The target is a secretin/TonB short N-terminal domain-containing protein from Pseudomonas, possibly just one domain of it: MDAAYPFHIEAQSLSETLLLIGRASGCTVSFKPDNTRDYQSQPINGRLSVRQAMGLALIDSDLETLQTRNGSLTVRKRGAAPRYVGEE

The starting design is a helical minibinder of 64 residues: SKRMARIMSLAAQELWKSGKMSEKDLAELIDLILAGVGPNDLPKSLKKYEKDYKRLVAEHAKNA

In silico complex, binder last:
């Protein structure tokens, strides 16, 4: 995920920010609402890769991005016991 | 810390929004922030921003 995309996303709910990142980049971003419901994301501005945008979206949280084999992204709680593919 | 990384990100984006930092340099700085690099450890390519960046980081930390 090294291609750069223009992002201009205001501070808002993490769920909405994640949807906007996926839409702007064409990358599939999946998450469970229960993992993102209570998080607020900071603004994300600039011509950034999806990796950078996701890093900013999850900064100051206990969530992390996991890249799947087909290049899509999932969000899970950092430090949780490893889960097998498909549990996100 | 995670809070400090958020503060550094806000400071970096403010520099870019003010016109003081190029889009390319912003992207480089964001990578460093995500890797845990603090404002005292900027590479030579970003040293020109060090004074303003440190000031903005301190300002955001005070208001956080």
């Amino acid at each position: 995920m090294d291609a750069a995309y223009p992002f201009h996303i205001e501070a808002q709910s993490l769920s909405e920010t994640l949807l906007l990142i996926g839409r702007a980049s064409g990358c599939t971003v999946s998450f469970k609402p229960d993992n993102t419901r209570d998080y607020q994301s900071q603004p994300i501005n600039g011509r950034l890769s999806v990796r950078q945008a996701m890093g900013l979206a999850l900064i100051d949280s206990d969530l992390e991005t996991l890249q799947t084999r087909n290049g899509s992204l999932t969000v899970r709680k950092r430090g949780a016991a490893p889960r097998y593919v498909g549990e996100e | 810390s995670k809070r400090m990384a958020r503060i550094m990100s806000l400071a970096a984006q403010e520099l870019w929004k003010s016109g003081k930092m190029s889009e390319k340099d912003l992207a480089e700085l964001i990578d460093l922030i995500l890797a845990g690099v603090g404002p005292n450890d900027l590479p030579k390519s970003l040293k020109k921003y060090e004074k303003d960046y440190k000031r903005l980081v301190a300002e955001h930390a005070k208001n956080a």

The site on the target combines strand residues (Phe7, His8, Ile44 to Leu48), a helical surface (Arg51, Gln52, Gly55, Leu56, Ile59) and loops (Gln42, Pro43, Asp60 to Asp62, Arg78). The binder meets it with helices 1 and 2. All structures and outcomes here are computed predictions, not experimental measurements. Each trial modifies the best design so far, called the parent sequence, and only improvements are carried forward.

Trial 1 is K2R. Binder Lys2, in helix 1, rests against target Asp60, hydrogen-bonds to the Ser61 backbone and lies near the like-charged Arg78. Predicted binding is unchanged relative to the parent sequence. Arginine adds packing against target Ser61 but keeps the positive charge near Arg78, so it probably does much the same job.

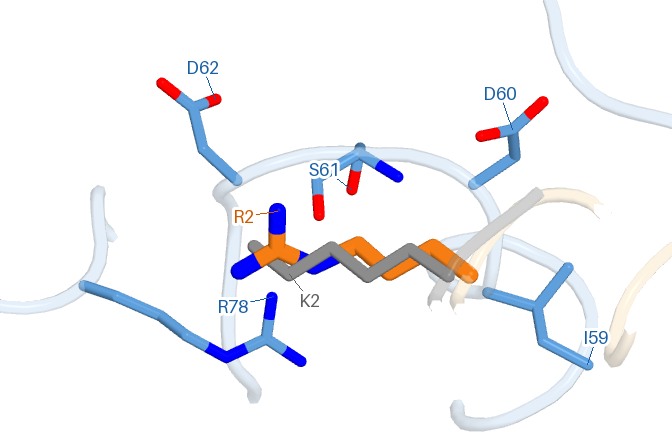
K2R, with the old side chain gray, the new one orange, and target residues including Asp60, Ser61 and Arg78 blue. These views use one predicted model apiece and draw its polar contacts as dashes; the text counts only contacts that most of the models share.

Trial 2 is S9T, at a helix 1 serine that hydrogen-bonds to target Gln42. On this prediction, S9T would make binding weaker. Threonine touches target Gln42 and Leu56 without that bond, and binder Arg6 loses contact with target Ile59. The added methyl group may keep the hydroxyl from lining up.

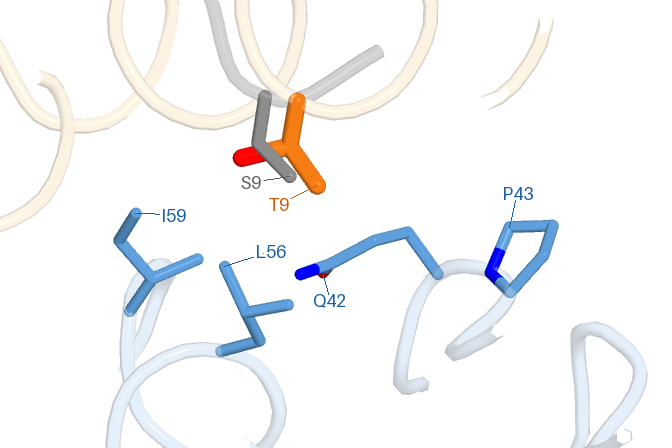
S9T beside target Gln42 and Leu56.

Trial 3 is A27L, in helix 2, where the alanine backbone hydrogen-bonds to target Gln52. The variant's predicted affinity decreases. The bond survives, and binder Gln13 and Leu26 even gain packing, so the contacts do not explain the loss.

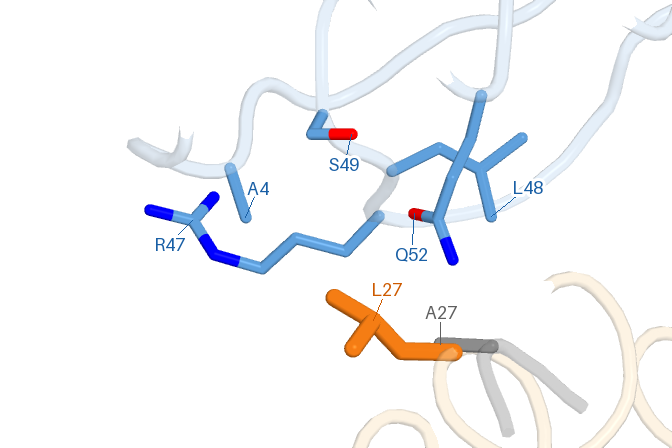
A27L near target Arg47, Leu48 and Gln52.

Trial 4 is I33M, at a helix 2 isoleucine that only grazes target Ile59. In computed affinity, this marks a decline from the parent sequence. Methionine makes fuller contact with Ile59, but perhaps too little to repay the cost of ordering a flexible side chain.

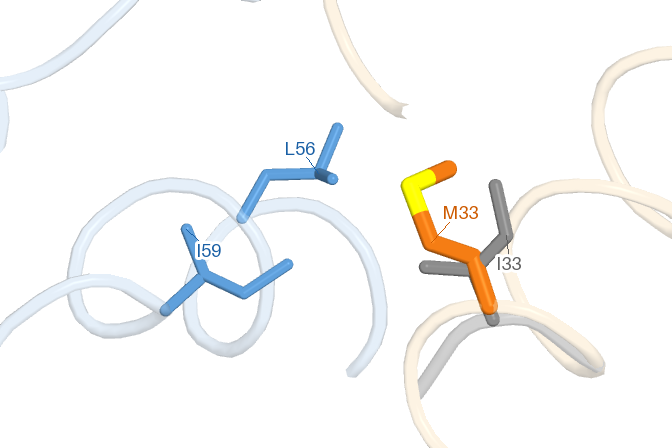
I33M with target Leu56 and Ile59.

Trial 5 is L26N. Binder Leu26, in helix 2, brushes target Asn45 and Gly46. Following L26N, modelled binding is enhanced, and the substitution is kept. Asparagine hydrogen-bonds to the target's Asn45 backbone and binder Leu34 reaches target Gln52, although binder Gln13 loses its bond to target Pro43. A polar amide plausibly suits this exposed strand backbone better than a hydrocarbon does.

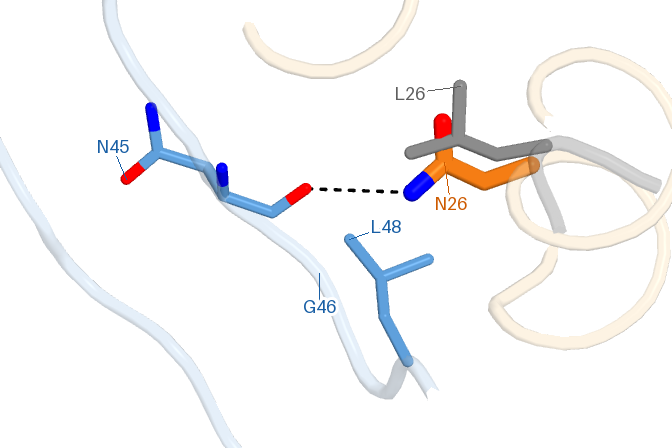
L26N alongside target Asn45, Gly46 and Leu48.

Trial 6 is M8Q, at a helix 1 position with no lasting target contact. The prediction leaves binding unchanged relative to the parent sequence. Glutamine also stays off the target, which likely explains the tolerance, though binder Ile30 loses contact with target Gln52.

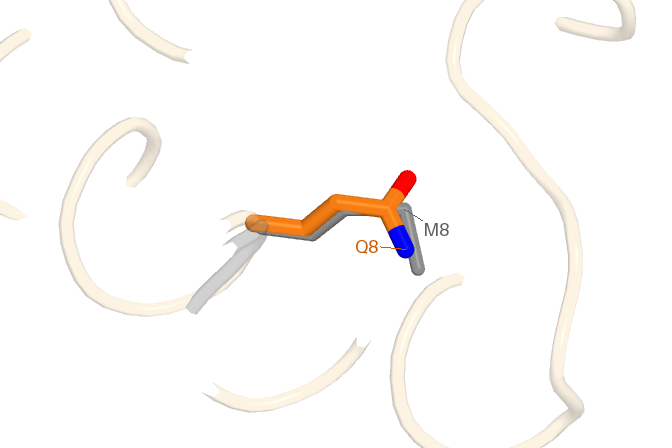
M8Q, with no target residue near enough to draw.

Trial 7 is E23D. Binder Glu23, in helix 2, lies against target Arg47. On this prediction, E23D would make binding stronger, so it joins L26N in the parent sequence. Aspartate keeps the Arg47 contact. Binder Leu10 gains packing on target Pro43, binder Gln13 recovers its bond there, and binder Trp16 reaches target His8. The shorter acid may let helix 1 settle better. The contacts gained in trial 5 disappear, so the hydrogen bond from binder Asn26 seems dispensable.

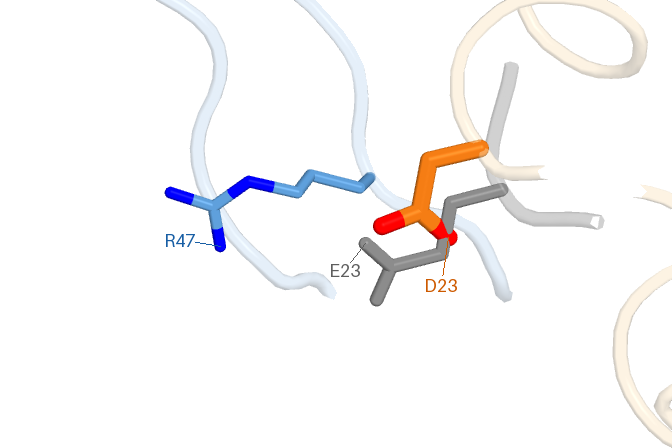
E23D next to target Arg47.

Trial 8 is S9Y, again replacing the serine bonded to target Gln42. The variant's computed affinity decreases sharply. Tyrosine lies against target Gln42 and Leu56 and bonds to the backbone of Pro43 and Asn45. However, binder Leu10 and Gln13 lose their contacts with target Pro43, and Gln13 stops packing on target Ile44. The ring apparently displaces its neighbours, and together with S9T this suggests that the position needs a small side chain.

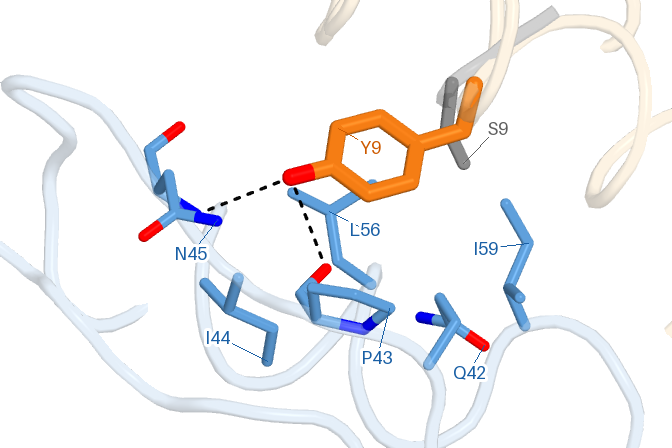
S9Y among target Gln42 to Asn45 and Leu56.

Trial 9 is A58K, at a helix 3 alanine that does not engage the target. Predicted affinity shows no real departure from the parent sequence. Lysine finds no partner on the target either, presumably because it sits outside the interface.

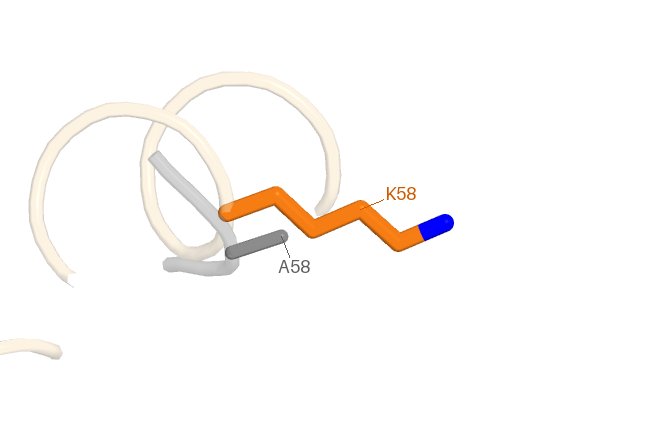
A58K, with no target residue within drawing distance.

Trial 10 combines R6V, W16H, K17Y and D31Y. In helix 1, Arg6 touches target Ile59 and forms a salt bridge with Asp60, Trp16 covers target His8, Asn45 and Gly46, and Lys17 leans on target Asn45. In helix 2, Asp31 forms a salt bridge with target Arg51 and hydrogen-bonds to Gln52. Following these substitutions, predicted binding is greatly reduced. Valine still touches target Asp60, but both salt bridges vanish, binder His16 and Tyr31 merely skim the target, and Tyr17 has no stable contact. Lost charge pairing and lost packing probably both contribute, but this trial cannot separate them.

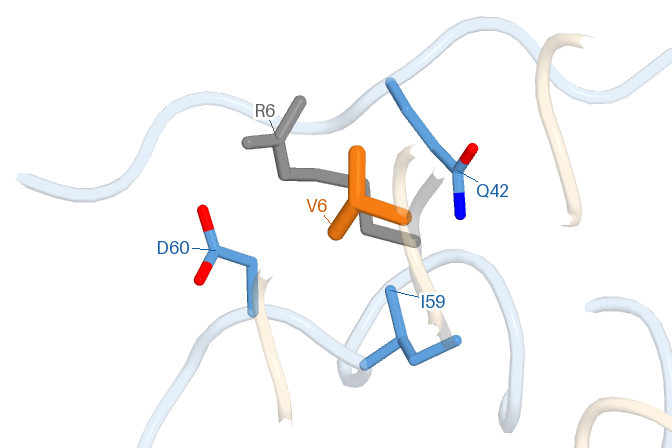
R6V with target Gln42, Ile59 and Asp60.

Trial 11 is M4R, at a helix 1 methionine that stays clear of the target. Modelled binding is unchanged relative to the parent sequence. Arginine stays clear too, so its charge probably has little to act on.

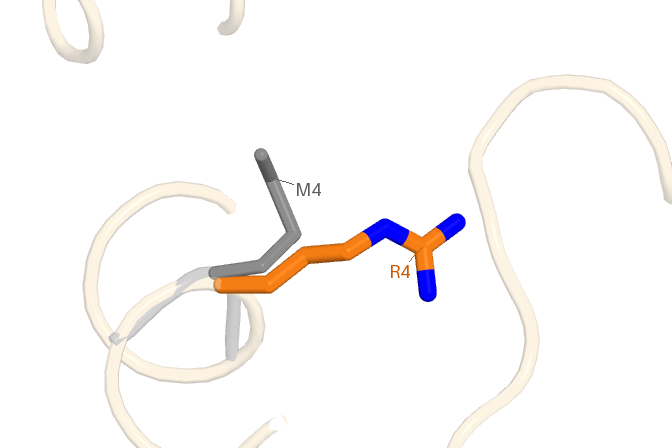
M4R, with no target residue close enough to show.

Trial 12 is W16S, replacing the binder ring that spans target His8, Asn45 and Gly46. On this prediction, W16S would make binding much weaker. Serine makes no lasting contact, and binder Gln13 and Lys17 stop packing against target Asn45. Glycine leaves a strand's backbone exposed, and a broad ring seems well suited to covering it while supporting nearby side chains.

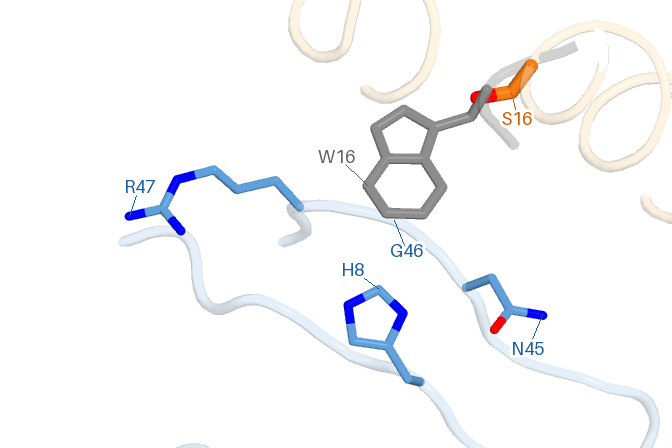
W16S opposite target His8, Asn45, Gly46 and Arg47.

Trial 13 is K17Y alone, at the binder lysine resting on target Asn45. The variant's expected affinity decreases. Tyrosine drops that contact, and binder Gln13 loses a hydrogen bond to Asn45, suggesting that the ring disturbs this polar cluster. K17Y may therefore explain part of the larger loss in trial 10.

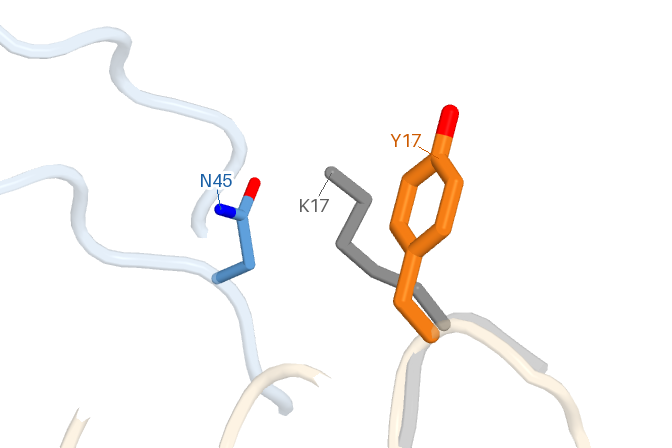
K17Y near target Asn45.

Trial 14 combines Q13E, W16L, A27L and I30L. Binder Gln13 hydrogen-bonds along the target backbone from Pro43 to Asn45 and to the Asn45 side chain, next to the patch under binder Trp16. Binder Ala27 bonds to target Gln52, and binder Ile30 nestles among target Leu48, Gln52 and Leu56. Computed affinity shows a steep decline from the parent sequence. The variant cannot be placed reliably on the target, so its contacts are unknown. Glutamate lacks glutamine's ability to donate hydrogen bonds to backbone carbonyls, which is one possible cause, but no substitution can be singled out.

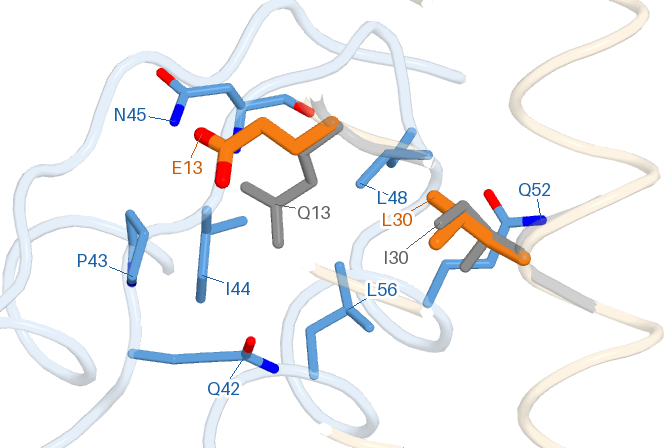
Q13E and I30L laid onto the parent sequence's pose, with target Gln42 to Asn45, Leu48, Gln52 and Leu56.

Trial 15 combines K2R, K17T, S18R and A61E. Binder Lys2 contacts target Asp60 and Ser61, and binder Lys17 contacts target Asn45, while Ser18 in helix 1 and Ala61 in helix 3 lie off the interface. Following these substitutions, predicted binding is enhanced, and all four are kept. Binder Arg2 adds packing on target Ser61, binder Thr17 only brushes target Asn45, and the binder's Arg18 and Glu61 remain unengaged. Binder Trp16 now also reaches target Arg47, which may help. Since K2R alone made no clear difference earlier, the gain probably involves the others or the combination.

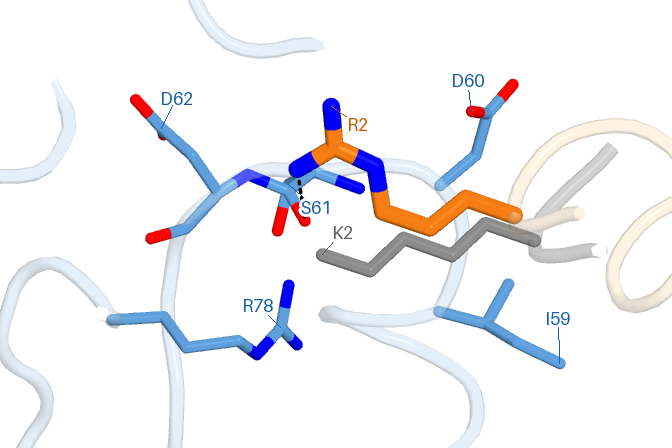
K2R beside target Asp60, Ser61 and Arg78.

Trial 16 applies A27L to this new parent sequence, where the alanine backbone still bonds to target Gln52. Predicted binding is weakened relative to the parent sequence. Leucine keeps the bond and now presses on Gln52, while binder Asp31 loses its packing there. Leucine has fared worse in two backgrounds with different contact changes, which suggests a preference for a small residue without establishing why.

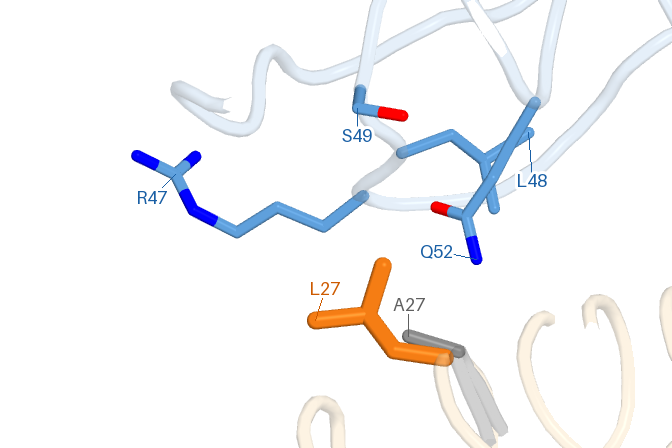
A27L with target Arg47, Leu48, Ser49 and Gln52.

Trial 17 combines L10F, N26S, D31T and L34V. Binder Leu10, in helix 1, sits on target Pro43. In helix 2, Asn26 grazes target Leu48, Asp31 engages target Arg51 and Gln52, and Leu34 covers target Gly55 and Ile59. On this prediction, the set would make binding far weaker. Phenylalanine adds contact with target Gln42 and valine keeps leucine's partners, but serine makes no lasting contact, and threonine holds target Gln52 without the Arg51 salt bridge. Binder Ser9 and Ala27 also lose their hydrogen bonds to the target. These polar losses are a likely cause, though the individual effects remain unresolved.

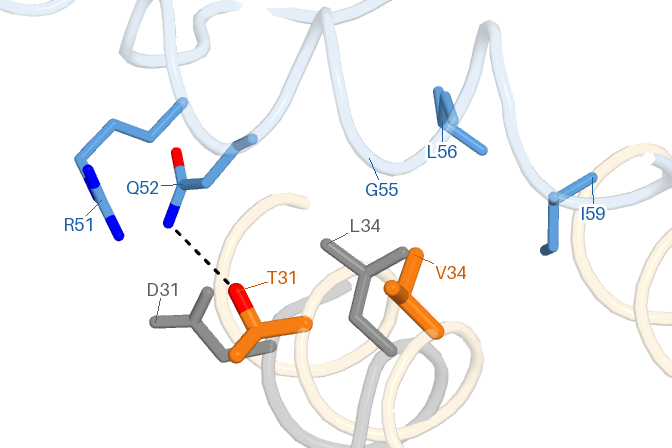
L34V and D31T facing target Arg51, Gln52, Gly55 and Ile59.

The best design overall comes from trial 15 and carries K2R, K17T, S18R, E23D, L26N and A61E. It has a confidently modelled interface and is predicted to bind far better than the starting design.

Its sequence is: SRRMARIMSLAAQELWTRGKMSDKDNAELIDLILAGVGPNDLPKSLKKYEKDYKRLVAEHEKNA

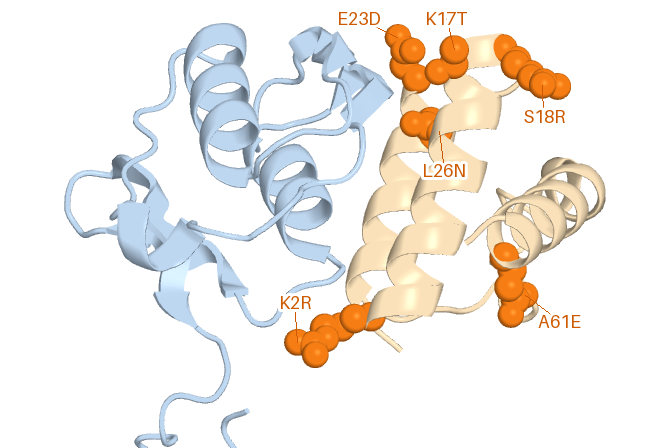
The final complex, with the target pale blue, the binder pale orange and side chains that differ from the start as orange spheres.

For this target, the predictions favor a helix 1 with a large aromatic, Trp16, over the target strand around Gly46, and an amide, Gln13, bonding to the target backbone at Pro43 and Asn45. A small hydroxyl, Ser9, serves target Gln42. The binder's Ala5 and Leu10 supply nonpolar packing, and its basic residues at positions 2 and 6 meet target Asp60.

On helix 2, they favor a short acid, Asp23, beside target Arg47, a polar Asn26 and a small Ala27. The best model also keeps binder Ile30 and Leu34 against the target's helical surface and binder Asp31 paired with target Arg51, although these were changed only in groups. Binder positions 4, 8 and 58 tolerate the substitutions tried. The predictions argue against enlarging binder Ser9 or Ala27, shrinking Trp16, placing tyrosine at 17 or methionine at 33, and adding contacts that cost neighbouring residues their own.